# Nanobody substitutions against 7,8-dihydroneopterin aldolase

A glutamine sits on a helix of the target, 7,8-dihydroneopterin aldolase from Maricaulaceae, in a site made up of helical surface and neighbouring loops. The binder is a 118-residue nanobody. All structures and effects on binding described here come from computation, not experiment.

Target sequence, possibly a single domain: MKLEPVRPGAAPAARPAHAGERTSVRVRGLRLEAEVGVYDSERGRRQPVRIDLTAEVDASAASPSGRLAEAVNYAALAETVRQIVLSRHHDLLEDLAQLIADTLFADPRITRLNLEIDKLTALDDADSVGVTLERWR

Starting nanobody: QVQLVQSGGGLVQAGGSLRLSCAASVRNFELYNMGWYRQAPGKQRELVADIFRGGITVYADSGKGRFTISRDNAKNTVYLQMNRLKPEDTAVYYCHALSLGYDGEKAWGQGTQVTVSS

Numbering runs sequentially along each chain rather than following an antibody scheme. Every substitution is in the binder and is made on the best design so far.

## Round 1: Tyr102Pro

With Tyr102Pro in CDR3, predicted binding is about the same as for the starting design. Tyrosine rests against target Ala71, whereas proline lies against Leu68 and Ala69. Both hydrogen-bond through the backbone to target Asn73, suggesting that the aromatic ring is dispensable. The starting design stays.

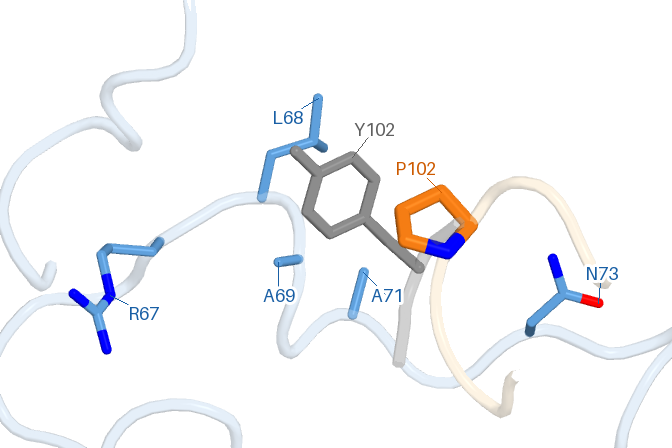
Tyr102Pro near target Leu68, Ala69, Ala71 and Asn73, with the old side chain gray, the new one orange and target residues blue. These views use one predicted model apiece and draw its polar contacts as dashes; the description keeps to bonds found in a majority of the models.

## Round 2: Phe52Arg and Leu100Asp

According to the prediction, Phe52Arg and Leu100Asp make the binder far worse at holding the target. In CDR2, Phe52 lies across target Thr80, Gln83, Ile84 and Thr103, while Leu100 in CDR3 has a backbone hydrogen bond to target Arg109. The variant cannot be placed reliably. Charge may suit either position poorly, and both substitutions are dropped.

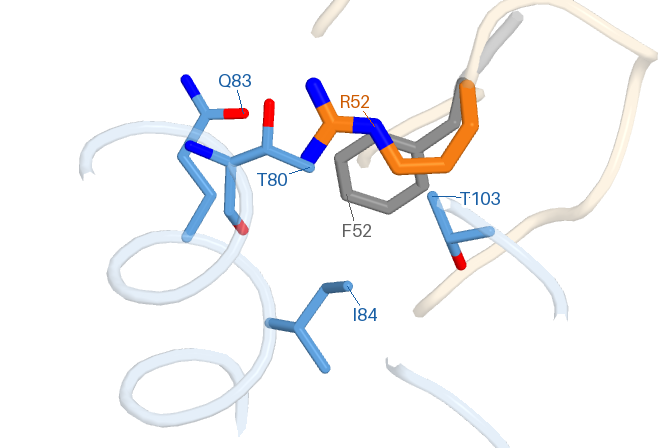
Phe52Arg overlaid on the earlier pose, with target Thr80, Gln83, Ile84 and Thr103.

## Round 3: Phe52Ile and Ile56Lys

Predicted affinity for Phe52Ile with Ile56Lys, both in CDR2, is severely compromised. Ile56 normally sits against target Asp102 and Thr103, beside the patch under Phe52. Lysine could in principle pair with that aspartate, but no dependable pose emerges. Lost nonpolar coverage is a plausible cause, and neither change is kept.

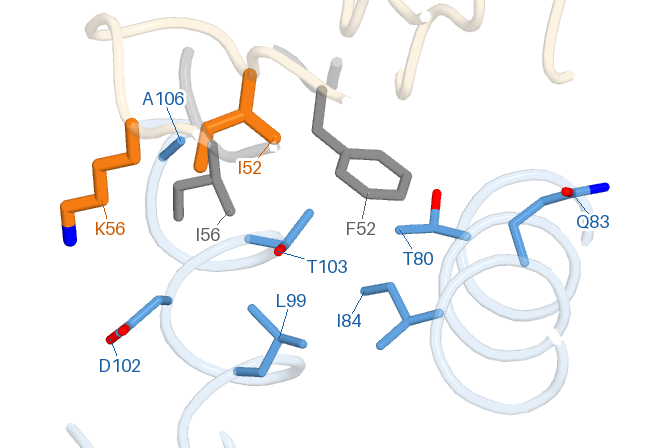
Phe52Ile and Ile56Lys near target Thr80, Ile84, Asp102 and Thr103.

## Round 4: Tyr59His and Gly101Asp

With Tyr59His and Gly101Asp in place, modelled binding is stronger. CDR2 position 59 only grazes target Ser87 and Arg88 with either side chain. In CDR3, Gly101 skims target Ala71 and Asn73, whereas aspartate meets Ala69 and makes a backbone hydrogen bond to Asn73. Binder Asp61 also gains a hydrogen bond to the backbone of target His89. This round cannot divide the credit, and both substitutions carry forward.

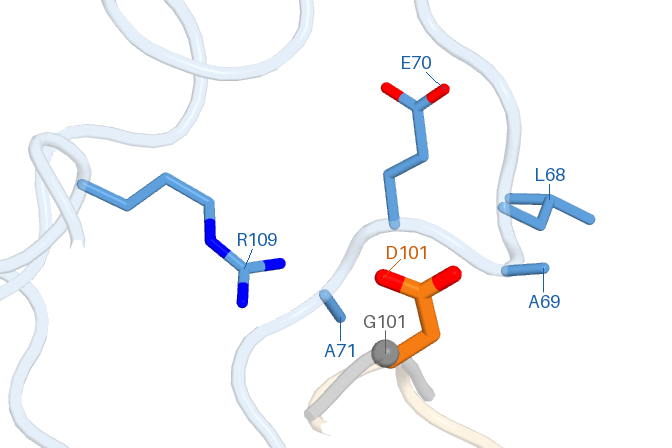
Gly101Asp near target Ala69, Ala71 and Arg109.

## Round 5: Phe52Leu and Asp103Asn

The prediction has Phe52Leu and Asp103Asn leaving the binder much worse at holding the target, with no trustworthy pose. Binder Asp103, in CDR3, is only marginally in contact with target Asn73, so suspicion falls on position 52. Leucine is hydrophobic but may lack the breadth to cover target Thr80, Ile84 and Thr103. The pair is discarded.

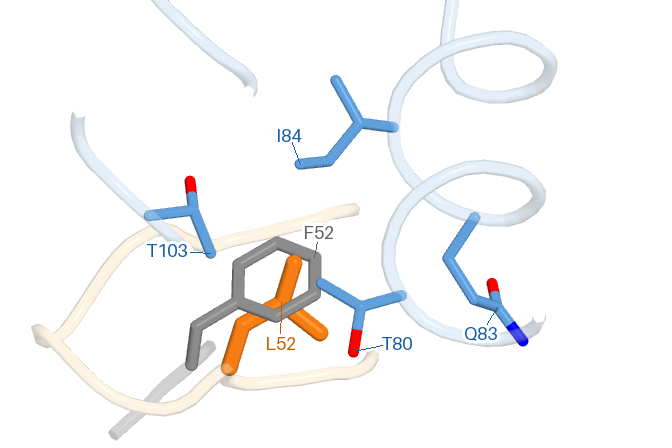
Phe52Leu with target Thr80, Gln83, Ile84 and Thr103.

## Round 6: Gly54Arg and Leu98Gly

Expected affinity for Gly54Arg with Leu98Gly falls sharply. Gly54 in CDR2 lies just within reach of target Ala106, and Leu98 in CDR3 leans on Ala76 and Glu79. The variant's position is uncertain, so crowding at 54 and a gap at 98 are only possible explanations. Neither is retained.

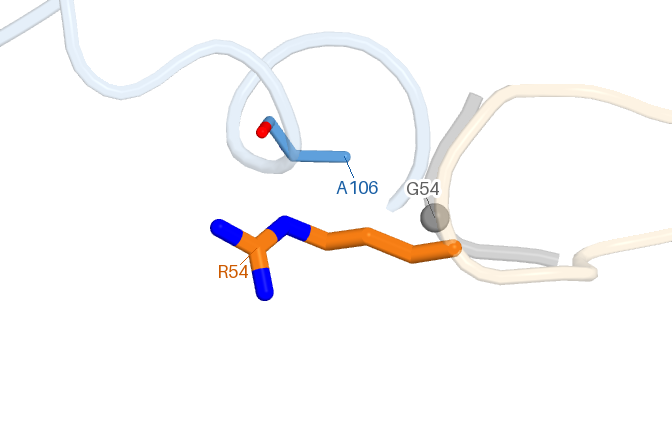
Gly54Arg superimposed on the earlier pose, beside target Ala106.

## Round 7: Asp50Thr and Tyr102Met

With Asp50Thr and Tyr102Met in place, predicted binding is much stronger. In CDR2, Asp50 presses against target Gln83, which threonine only brushes. Methionine keeps the tyrosine's backbone hydrogen bonds to target Ala69, Ala71 and Asn73, though not its packing against Ala71, and binder Asp101 loses its contact with Ala69.

These contacts do not explain the gain. Removing a partly buried charge at 50 may help, but neither substitution is isolated. Both enter the best design so far.

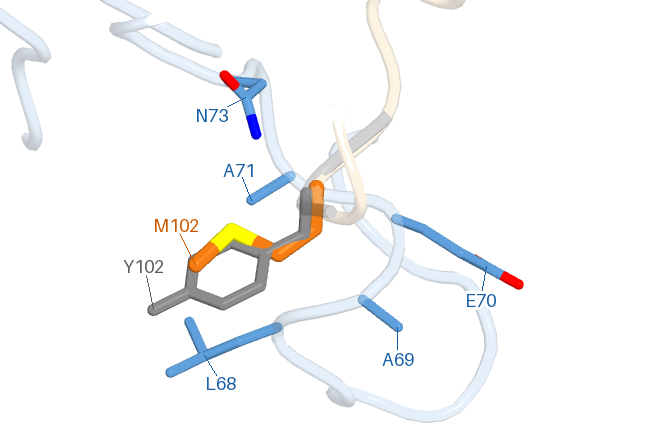
Tyr102Met beside target Ala69, Glu70, Ala71 and Asn73.

## Round 8: Arg53Phe

According to the prediction, Arg53Phe in CDR2 makes the binder no better or worse at holding the target. Arginine forms a salt bridge with target Asp107 but sits near the like-charged Arg109. Phenylalanine instead lies against Ala106, Asp107 and Pro108. Binder Asp101 loses a salt bridge to Arg109, and binder Leu100 trades its contacts with Asn73 and Ala76 for a backbone bond to Arg109. Gains and losses seem to cancel, and Arg53 stays.

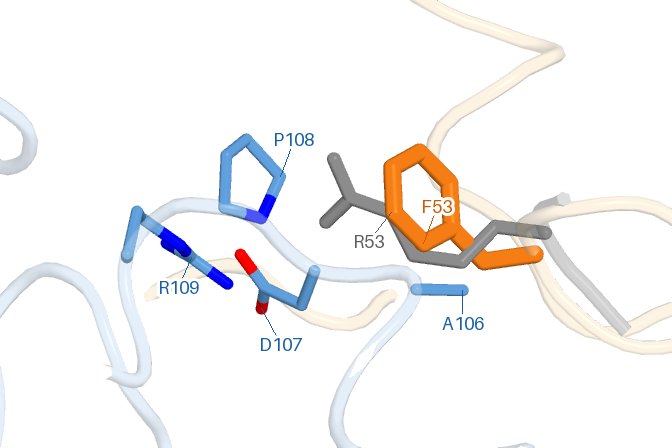
Arg53Phe with target Ala106, Asp107, Pro108 and Arg109.

## Round 9: Phe52Ser

Computed affinity for Phe52Ser is heavily compromised, and no reliable complex is found. This substitution stands alone, so the loss belongs to position 52. A small polar side chain presumably leaves target Ile84 and the methyl groups of Thr80 and Thr103 uncovered. Phe52 stays.

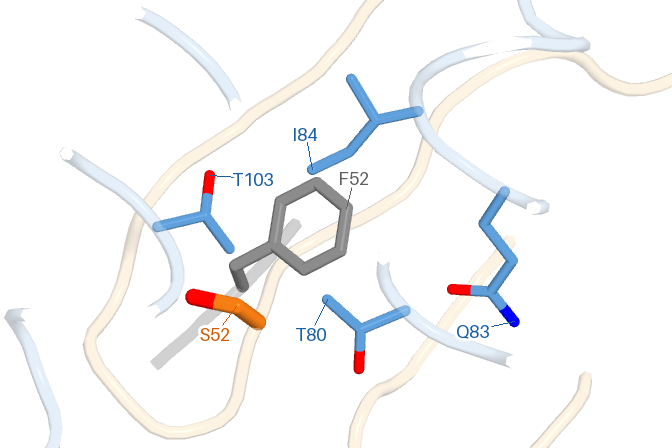
Phe52Ser facing target Thr80, Gln83, Ile84 and Thr103.

## Round 10: Phe52Val and Asp101Ser

With Phe52Val and Asp101Ser in place, modelled binding is far weaker. Of the patch under the phenylalanine, valine reaches only target Thr103. Serine reduces the salt bridge with target Arg109 to a hydrogen bond, and binder Val58 and Leu100 lose their packing against Ser87 and Ala76. Both substitutions may contribute, and both are dropped.

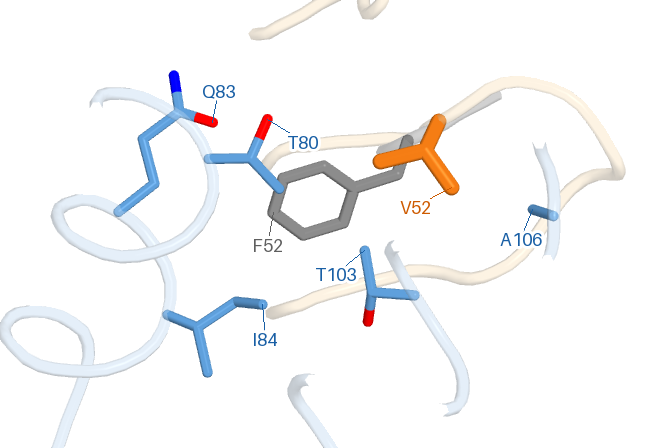
Phe52Val near target Thr80, Gln83, Ile84 and Thr103.

## Round 11: Asp101Gly

The reversion Asp101Gly is predicted to make the binder worse at holding the target. The salt bridge to target Arg109 disappears. Binder Leu100 also loses its backbone bond to Asn73 and its contact with Ala76, and Met102 loses its backbone bond to Ala71. Since round 8 tolerates losing the bridge, flexible glycine may also cost something by loosening CDR3. Asp101 remains.

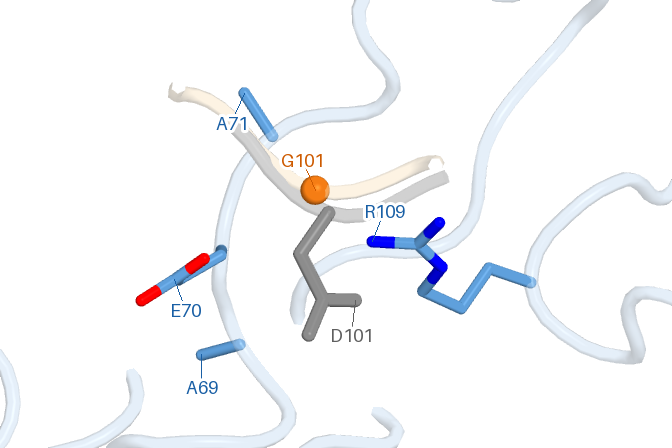
Asp101Gly near target Ala69, Ala71 and Arg109.

## Round 12: Arg53Tyr and Gly54Ile

Predicted affinity for Arg53Tyr with Gly54Ile is greatly reduced. Tyrosine replaces the salt bridge to target Asp107 with hydrogen bonds to the backbone of Ala106 and Asp107, and isoleucine settles against Ala106. However, binder Phe52 loses target Gln83, and CDR3 loses contacts with Ala76 and Asn73. Round 8 accepts an aromatic at 53, so bulk at 54 is the likelier cause. Neither change is kept.

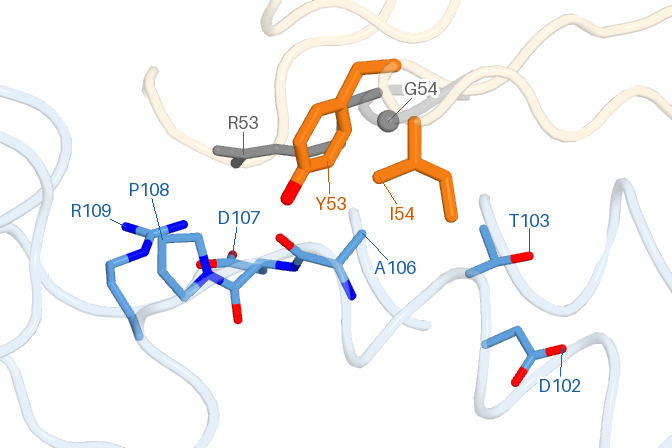
Arg53Tyr and Gly54Ile near target Ala106, Asp107 and Pro108.

## Round 13: Asn33Val and Gly104Lys

With Asn33Val and Gly104Lys in place, binding is expected to be far weaker. Asn33 in CDR1 hydrogen-bonds to target Thr80, which valine's side chain cannot do. CDR3 position 104 only skims target Asn73 either way. Binder Thr50 takes up contact with Gln83 as Phe52 loses it, and Met102 gives up its bond to Asn73. The missing Thr80 bond may matter, though it is not isolated, and the pair is discarded.

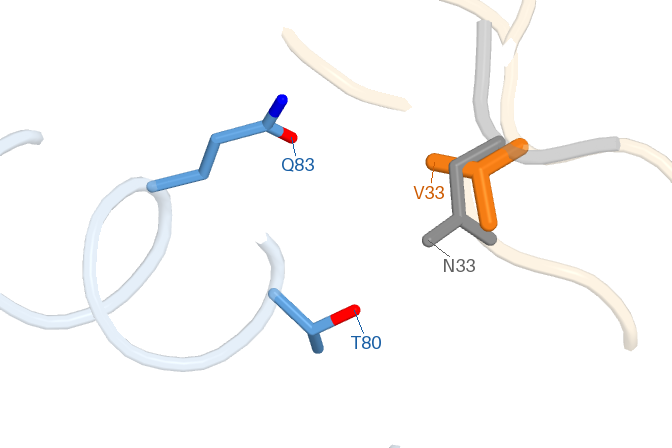
Asn33Val with target Thr80 and Gln83.

## Round 14: Phe52Arg and Arg53Ser

According to the prediction, Phe52Arg and Arg53Ser leave the binder far worse at holding the target. They remove the ring over target Ile84 and the charge paired with Asp107, and the variant has no dependable placement. Given round 9, losing the ring could be enough. Both are dropped.

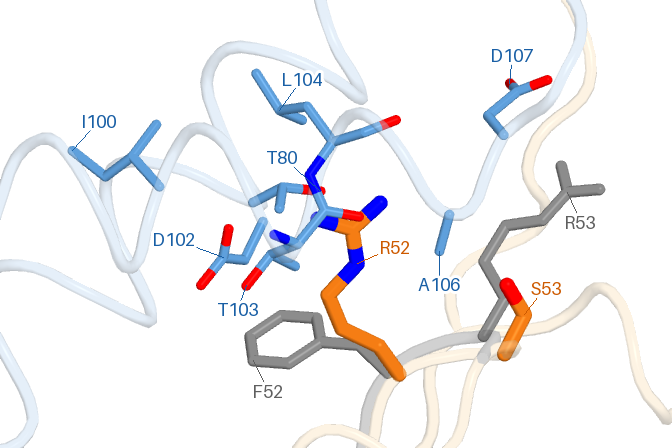
Phe52Arg and Arg53Ser laid onto the earlier pose, near target Thr80, Thr103 and Asp107.

## Round 15: Thr50Ala

Predicted affinity for Thr50Ala is improved. Threonine has only a glancing contact with target Gln83, and alanine has no lasting target contact at all. No new interaction explains the gain, but a small nonpolar side chain may leave Gln83 room and avoid burying a hydroxyl. Ala50 carries forward.

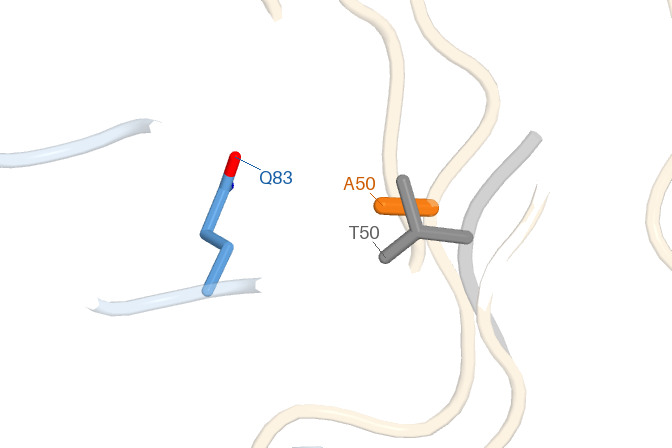
Thr50Ala beside target Gln83.

## Round 16: Ala50Glu and Val58Ile

With Ala50Glu and Val58Ile in CDR2, modelled binding is weaker. Glutamate presses against target Gln83 and hydrogen-bonds to it, while isoleucine extends the valine's contact with Ser87 to Gln83 and Ile84. Binder Phe52 meanwhile loses Gln83. Crowding or the cost of burying a charge may outweigh the added contacts, and neither substitution is kept.

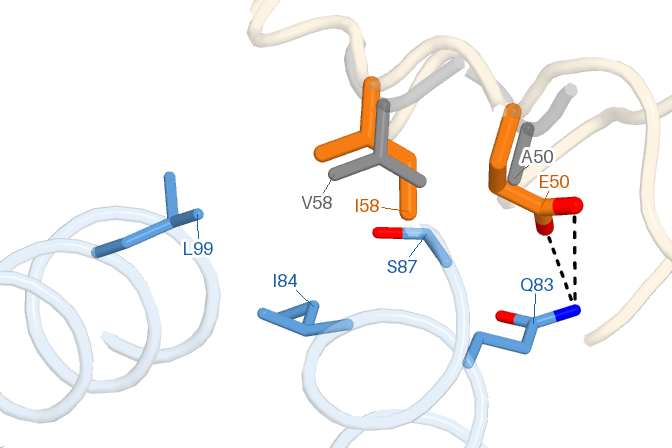
Ala50Glu and Val58Ile near target Gln83, Ile84 and Ser87.

## Round 17: Leu31Asn and His59Tyr

Leu31Asn and His59Tyr are predicted to make the binder no better or worse at holding the target. In CDR1, asparagine gives up the leucine's contact with target Pro64. Position 59 still only grazes Ser87 and Arg88, and binder Met102 gains packing against Ala69 and Asn73. Both edited positions appear peripheral, and the best design so far stands.

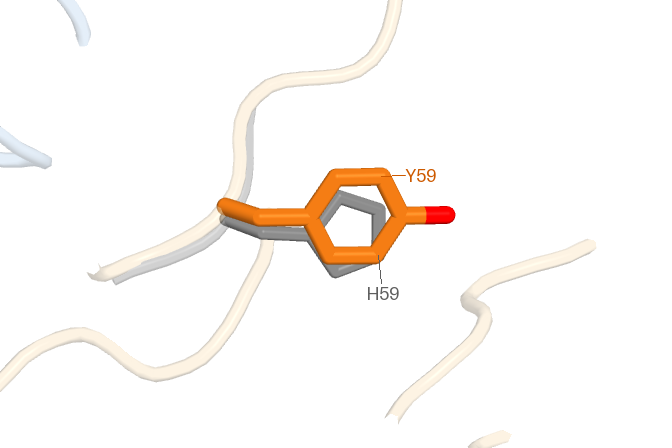
His59Tyr, with no target residue near enough to be drawn.

## What the predictions favor

The best design overall comes from round 15 and carries Asp50Ala, Tyr59His, Gly101Asp and Tyr102Met. It has a confidently modelled interface and is predicted to bind far better than the start.

Final sequence: QVQLVQSGGGLVQAGGSLRLSCAASVRNFELYNMGWYRQAPGKQRELVAAIFRGGITVHADSGKGRFTISRDNAKNTVYLQMNRLKPEDTAVYYCHALSLDMDGEKAWGQGTQVTVSS

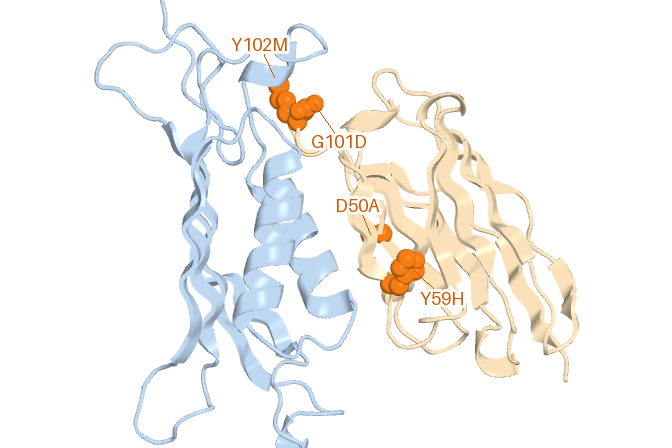
The final complex, with the target pale blue, the binder pale orange and side chains that differ from the start as orange spheres.

Above all, the predictions favor a broad aromatic side chain at binder position 52, covering target Thr80, Gln83, Ile84 and Thr103. Every variant lacking Phe52 fares far worse, although only serine is tested alone and no other aromatic is tried. Binder Ile56, Val58 and Leu98 supply nonpolar contact around it, and Asn33 supplies a hydrogen bond to target Thr80.

Position 50 does best small and uncharged, leaving target Gln83 to binder Tyr37, Leu47 and Phe52. In CDR3, the predictions favor aspartate at 101, facing target Arg109, and a backbone able to hydrogen-bond with the loop around target Asn73. Binder positions 31, 53, 59 and 102 appear more tolerant.

The changes to avoid are a smaller or charged residue at 52, glycine at 101 and, less certainly, bulk at 54 or an acid at 50. Added contacts do not guarantee better predicted binding, particularly when they come with a loss of contact at Phe52.